# Side-chain swaps in a minibinder against the ATP synthase epsilon chain

The target was the epsilon chain of ATP synthase from Alphaproteobacteria, a subunit of the enzyme's central stalk. The site was a surface of strands and adjoining loops, faced by helices 2 and 3 of a 74-residue minibinder.

Target sequence: MATLKVDLVSPERLLASVDADMAQIPGMMGDFTALPGHAPFLSTLRPGVVTIHSGGAQTAYFVTGGFAEVSPEAASVLAEEAVERDQLTRAFLDAKLAEAEAAASIAPEEMKAAAALRVNDYRTLIAHSGL

Starting binder sequence: MSEEAKKYMRRLDRIMDEGGLDASIEARRLSAFLDRVLESPKMSPDEKEHIAQIIFERIKYLAKENQRRKEEAQ

Predicted complex (target, then binder):
């Protein structure tokens, strides 16, 4: 049975390192699934949930952003910040939305669309979170 | 490897070779440097991927090392 080595790290700690069946990753150009044998791929991340599937179980982390690198044998996710899904709080999301709104208010013209997307991402996440 | 990529590699080597550096500080500097690598207008996608892979591996190593040290101190 083919597996994919999945590492999820932040700059200060290792969050997960497992042999997985697949990982679902919130890429900048859309959510994507990393599977064993996946062609090499490098993506930046949107705020969203990384879900790692292993042995019929799943583990989920909310990430604020970062990078993912996928190869046929491995997926590496470098999260800007990450929180286990079951420990995510409304207060955390509210703080991130406020940060995104503040950044959008001062964004230069060429960055306004990206800043607005980030605000909308957090609003959507909060609306759908049930928190 | 292009001359531009060699400049980025030299900068990366400096960040990694600074002795006695706090692992958390190094990891944050590498993460910021990775942003600059990916945004470079002068490097090819292959050159960016190569440098990014080195940065990714170093950050993973530092994260594992930082976790190990926290566990030993606890």
């Amino acid at each position: 049975m083919a597996t994919l080595k999945v590492d999820l790290v932040s700059p200060e700690r290792l969050l997960a390192s497992v042999d997985a069946d697949m990982a679902q990753i919130p890429g900048m150009m859309g959510d994507f699934t990393a599977l064993p044998g996946h062609a090499p791929f490098l993506s930046t991340l949107r705020p969203g949930v990384v879900t790692i599937h292993s042995g019929g179980a799943q583990t989920a982390y909310f990430v604020t952003g970062g990078f993912a690198e996928v190869s046929p044998e491995a997926a590496s996710v470098l999260a800007e910040e990450a929180v286990e899904r079951d420990q995510l709080t409304r207060a955390f999301l509210d703080a991130k939305l406020a940060e995104a709104e503040a950044a959008a208010s001062i964004a230069p013209e060429e960055m306004k669309a990206a800043a607005a997307l980030r605000v909308n991402d957090y609003r959507t996440l909060i609306a759908h979170s049930g928190l | 490897m292009s001359e531009e990529a060699k400049k980025y590699m030299r900068r990366l080597d400096r960040i990694m070779d600074e002795g006695g550096l706090d692992a958390s500080i190094e990891a944050r500097r590498l993460s910021a440097f990775l942003d600059r690598v990916l945004e470079s207008p002068k490097m090819s996608p292959d050159e960016k991927e190569h440098i990014a892979q080195i940065i990714f591996e170093r950050i993973k190593y530092l994260a594992k090392e930082n976790q190990r040290r926290k566990e030993e101190a606890q």

On the target, Val9, Pro11, Leu42, Phe67 and Leu78 offered nonpolar surface, bordered by the acidic Asp7, Glu12 and Glu69. Every structure and effect described here comes from a predicted model of the interface, and none was measured. Each variant was built on and compared with the reference, the best design up to that point.

## Contacts around target Pro11 and Leu78

S31Q replaced a helix 2 serine that only grazed target Pro11 and Leu78. The swap was predicted to be neutral and was not kept. Glutamine reached further, to target Phe67, Ala79 and Glu80, but its contacts all stayed light, suggesting that length alone added little here.

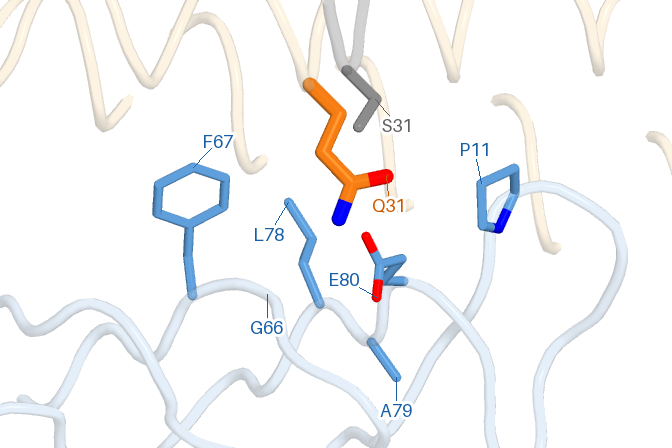
S31Q near target Pro11, Phe67 and Leu78, with the old side chain in gray, the new one in orange and target residues in blue. Here and below, any dashes link polar atoms that lie close in one sampled model; only those that persist from model to model count as bonds in the text.

A27R/K70R changed binder Ala27, which rested on target Pro11, and Lys70, which brushed Glu12. This variant ranked worse and yielded no reliable model of the complex. Arginine may have been too bulky for the alanine's place, but the two swaps could not be separated.

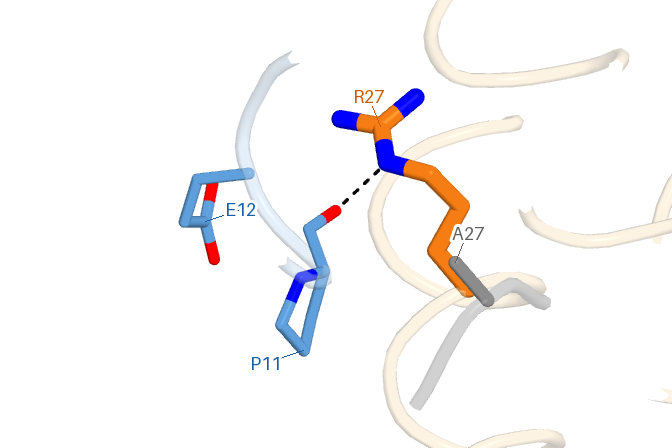
A27R beside target Pro11 and Glu12.

I59V removed one carbon from a helix 3 side chain lying against target Leu78. Predicted binding was stronger, and the variant became the reference. Valine still packed against Leu78, so the contacts did not explain the gain; the smaller branched side chain may simply have fitted more comfortably.

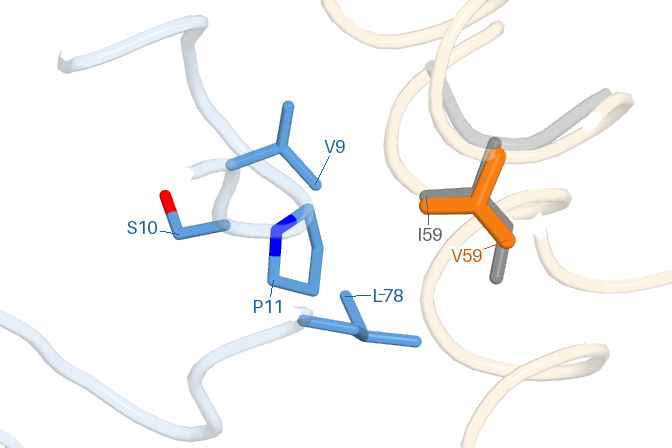
I59V with target Val9, Pro11 and Leu78.

R28K exchanged the helix 2 arginine that lay on target Pro11 and formed a salt bridge with Glu12. Its ranking was essentially unchanged, and arginine stayed. Lysine reproduced both interactions, as might be expected if a long, positively charged side chain was enough.

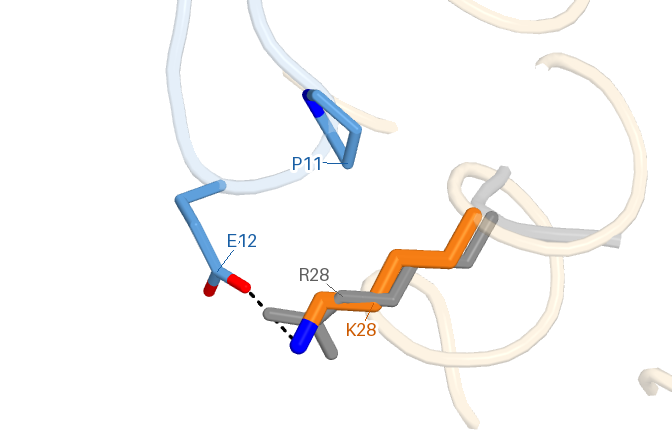
R28K next to target Pro11 and Glu12.

## The strand surface from target Phe67 to Asp7

F56I removed a helix 3 ring that spread across target Phe67, Ala68, Glu69, Ser76 and Leu78. The predicted effect was negligible, so phenylalanine was retained. Isoleucine made only glancing contact with target Leu42, Glu69 and Ser76. The ring's broad footprint apparently overstated its contribution.

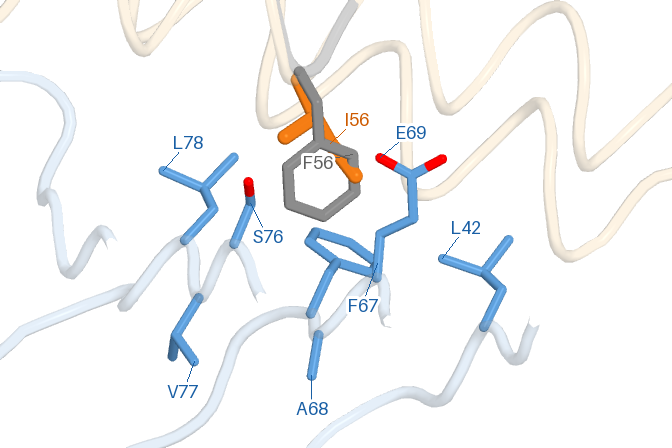
F56I over target Leu42, Phe67, Glu69, Ser76 and Leu78.

D35W/F56K altered the same phenylalanine together with Asp35, which packed against target Phe67 from helix 2. The pair was predicted to be deleterious, and the binder shifted on the target. Lys56 lay against target Phe67 and Leu78 and paired with Glu69, while Trp35 met Met28, Thr44 and Ala114.

Binder Arg28 left target Pro11 and Glu12 for a salt bridge with Glu81, close to the like-charged Lys96. Binder Leu38 lost target Phe67, and Ser31 gained a hydrogen bond to the backbone of target Gly66. Either added bulk or a charge on the nonpolar patch could have caused the shift.

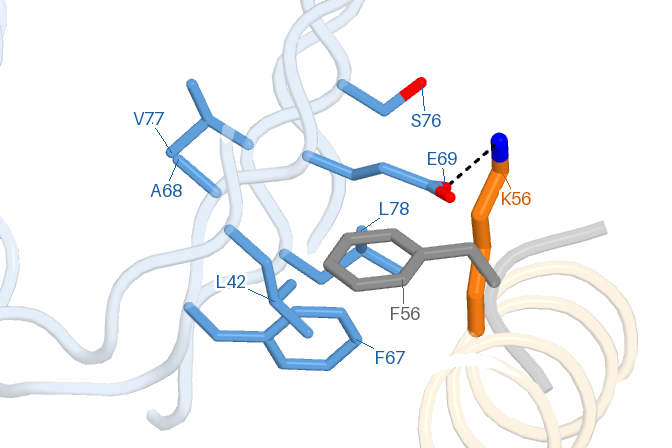
F56K with target Leu42, Phe67, Glu69 and Leu78.

K60F replaced a helix 3 lysine that packed against target Asp7, Val9 and Ser76, forming a salt bridge with Asp7 and a hydrogen bond with Ser76. The variant was predicted to bind more weakly. Phenylalanine covered the same residues but could make neither polar bond, which suggested that the lysine's charged tip mattered.

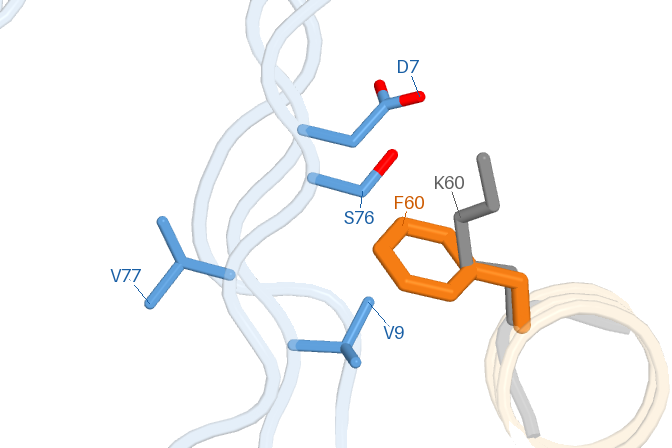
K60F against target Asp7, Val9 and Ser76.

## The edges of the site at target Glu12, Leu42 and Asp7

N66D put a negative charge on a helix 3 residue that hydrogen-bonded to the backbone of target Glu12. It ranked level with the reference and was set aside. Aspartate lost the bond and barely reached Glu12, implying that the bond contributed little.

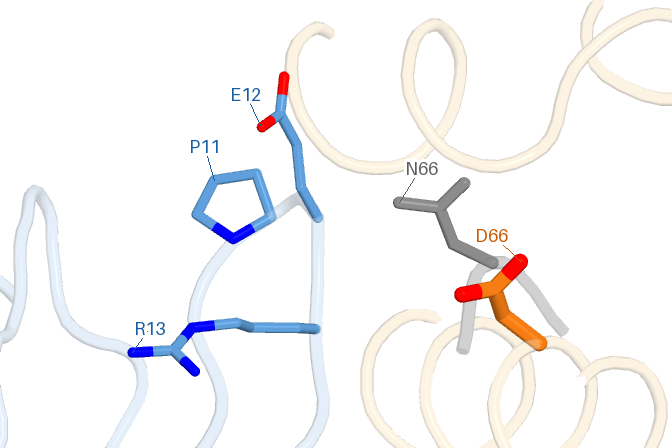
N66D near target Pro11, Glu12 and Arg13.

N66S placed a smaller polar residue at the same hydrogen-bonding position. Predicted binding again held steady, and asparagine remained. Serine also made only faint contact with target Glu12. Elsewhere, binder Arg28 packed against Glu12, and Lys64 paired with target Asp7 while approaching the like-charged Lys5. Both swaps pointed to a tolerant position.

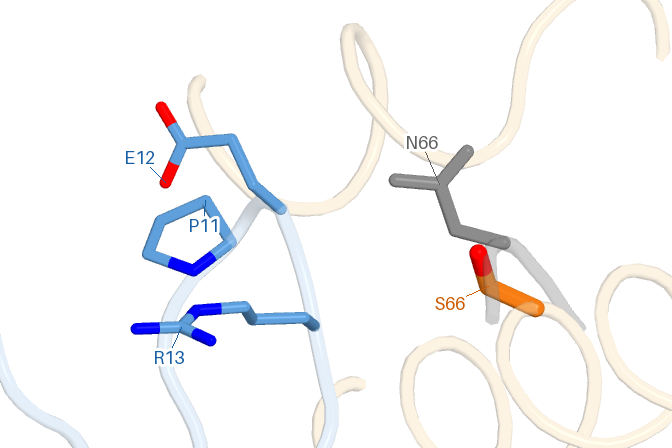
N66S near target Pro11, Glu12 and Arg13.

A52G removed a helix 3 methyl group that sat against target Leu42. The swap was predicted to be neutral and was not adopted. Glycine only skimmed target Phe67 and Glu69. Binder Phe56 traded target Ala68 and Glu69 for Asp7 and Val9, and Lys60 lost its hydrogen bond to Ser76. These gains and losses may have offset each other.

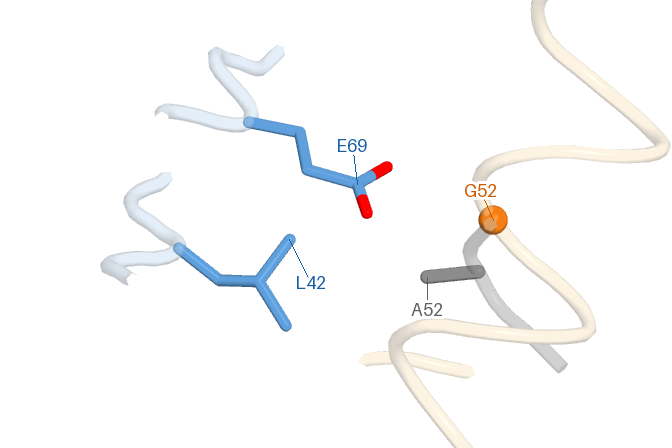
A52G with target Leu42 and Glu69.

K60E/K70H reversed the charge of the lysine bonded to target Asp7 and Ser76, and replaced Lys70, which lightly touched target Glu12 and Arg13. The variant ranked far worse, and the model could not place the binder with confidence. Repulsion between binder Glu60 and target Asp7 was a plausible cause, consistent with K60F, although a role for the histidine was not excluded.

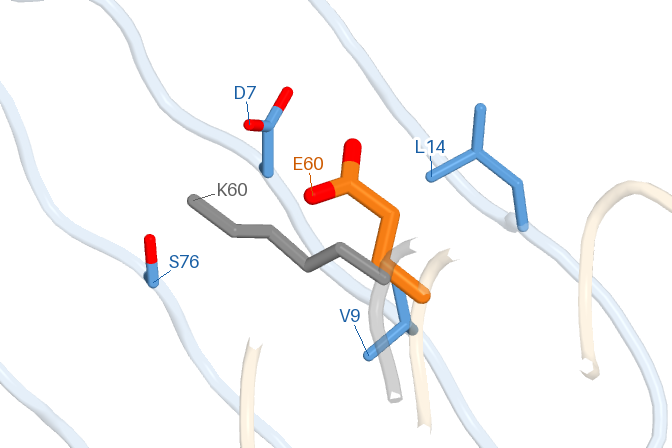
K60E with target Asp7, Val9, Leu14 and Ser76.

K70M changed only that second lysine, at the fringe of target Glu12 and Arg13. No appreciable effect was predicted, and the reference stood. Methionine made no lasting contact with the target. The charge at binder position 70 therefore seemed dispensable, which cast more suspicion on the other swaps in A27R/K70R and K60E/K70H.

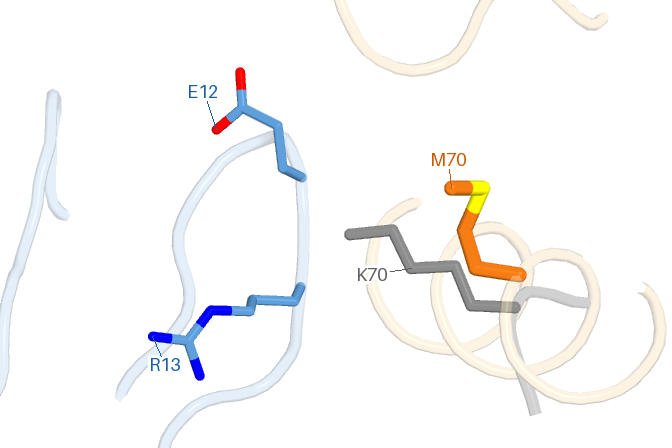
K70M near target Glu12 and Arg13.

## Residues around target Phe67 and the Pro11 loop

D35E/Q53A lengthened the helix 2 aspartate lying on target Phe67 and trimmed a helix 3 glutamine that grazed Glu69. The variant was predicted to bind more tightly, and both swaps were carried into the reference. Glu35 only brushed target Phe67, Ala53 stayed in light contact with Glu69, and binder Ala63 lost its packing against target Arg13.

The contacts offered no clear explanation. Glutamate and alanine generally favor helices more than the residues they replaced, which may have helped, but neither swap was tested alone.

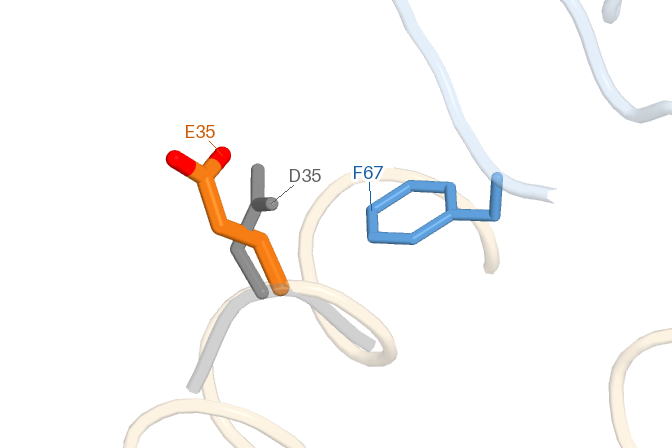
D35E beside target Phe67.

S31Y introduced an aromatic ring where serine made slight contact with target Pro11, Phe67 and Leu78. The predicted effect was large and positive, making this variant the new reference. Tyrosine packed against those residues as well as target Ala79 and Glu80, and hydrogen-bonded to the backbone of Ala79. Binder Lys64 also gained a salt bridge with target Asp7, while Glu57 came near the like-charged Glu69.

A rigid ring with a polar tip probably filled and anchored a space that the flexible glutamine of S31Q had only loosely occupied.

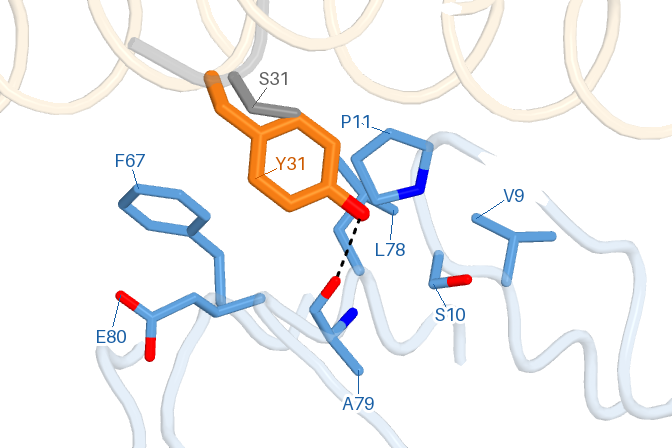
S31Y among target Pro11, Phe67, Leu78, Ala79 and Glu80.

Y31F/K60A removed the tyrosine hydroxyl that bonded to target Ala79 and truncated the lysine that engaged Asp7 and Ser76. Predicted binding was much weaker. Phe31 kept the ring's packing and added target Gly66 but lacked the hydrogen bond, and Ala60 merely grazed target Val9. Binder Asn66 lost its bond to target Glu12, Glu57 moved away from Glu69, and Ala63 regained Arg13.

Losing polar anchors on both helices was the likely cost. K60F had already implicated the lysine, but the hydroxyl's share remained unknown.

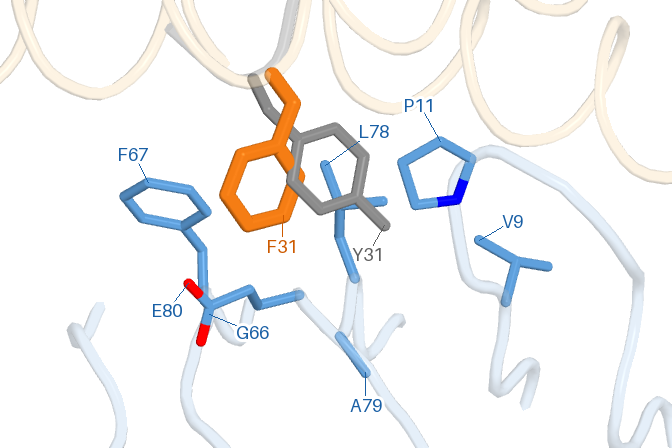
Y31F among target Pro11, Gly66, Phe67, Leu78 and Ala79.

S24L/E39A changed two helix 2 residues: Ser24, in slight contact with target Pro11 and Glu12, and Glu39, which had no consistent partner on the target. The variant ranked about the same and was not retained. Leu24 packed against Pro11 and Glu12, while Ala39 stayed clear of the target. Extra nonpolar contact at this rim seemed to offer little, unless the two swaps cancelled.

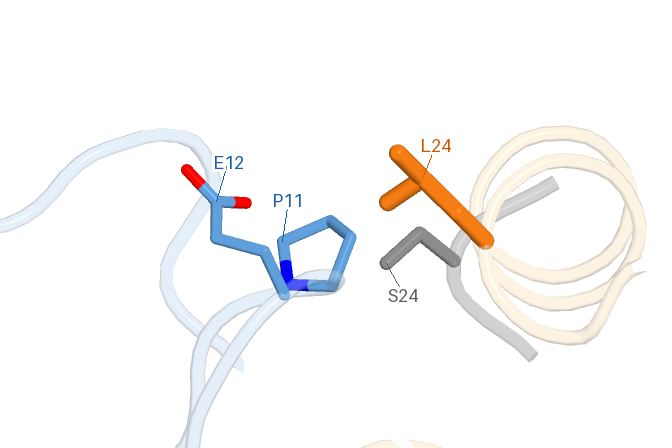
S24L next to target Pro11 and Glu12.

L34V shortened a helix 2 leucine that packed against target Phe67. The swap was predicted to be strongly deleterious, although valine still contacted Phe67. Binder Lys64 lost its salt bridge with target Asp7, and Asn66 moved its backbone hydrogen bond from target Glu12 to Pro11. Binder Ala63 met target Arg13, and Glu57 withdrew from Glu69.

Because these changes lay on helix 3, leucine may have helped set the position of both helices. Valine's shorter reach and lower helix propensity could each have disturbed that arrangement.

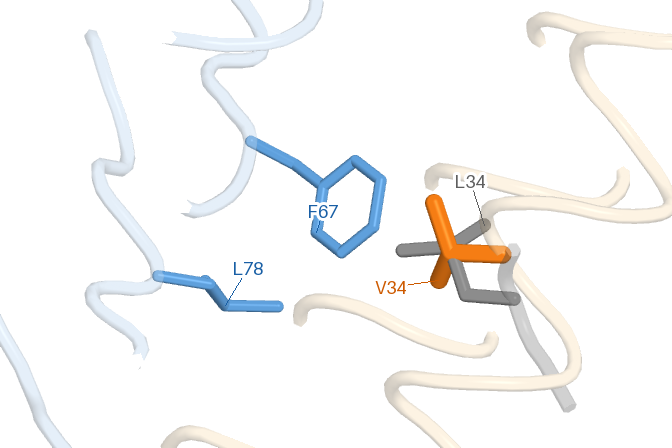
L34V with target Phe67 and Leu78.

## The complete interface

The best design was the S31Y variant, which carried S31Y/D35E/Q53A/I59V relative to the start. It ranked far better than the starting binder, and its interface was predicted with confidence.

Final binder sequence: MSEEAKKYMRRLDRIMDEGGLDASIEARRLYAFLERVLESPKMSPDEKEHIAAIIFERVKYLAKENQRRKEEAQ

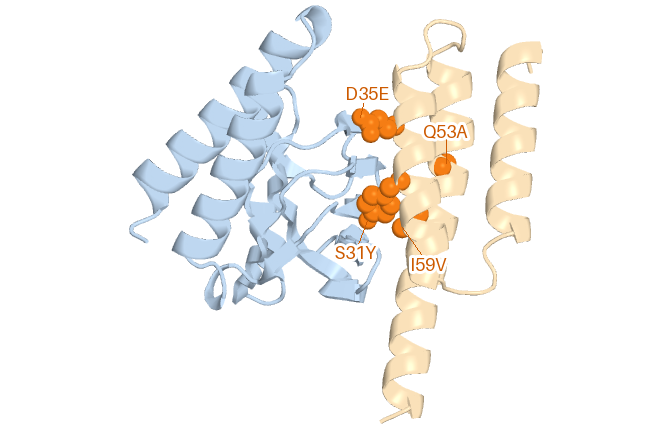
The whole final complex, with the target in pale blue, the binder in pale orange and side chains that differ from the start as orange spheres.

The predictions favored a binder that covered the target's nonpolar patch with closely fitted side chains and secured its borders with polar bonds. The clearest preferences were tyrosine at binder position 31, between target Pro11 and Phe67 and bonded to Ala79; leucine at 34, on Phe67; and lysine at 60, facing Asp7 and Ser76. Valine was preferred to isoleucine at 59, over target Leu78, and Glu35 and Ala53 were favored as a pair.

Binder position 28 accepted either arginine or lysine opposite target Glu12, and 56 accepted either phenylalanine or isoleucine. Positions 52, 66 and 70 tolerated the single swaps tried, so not every visible contact needed preserving.

The predictions argued most directly against removing the positive charge at binder position 60 or shortening Leu34 to valine. Arginine at 27, tryptophan at 35 and lysine at 56 also warranted caution, although each appeared only alongside another swap.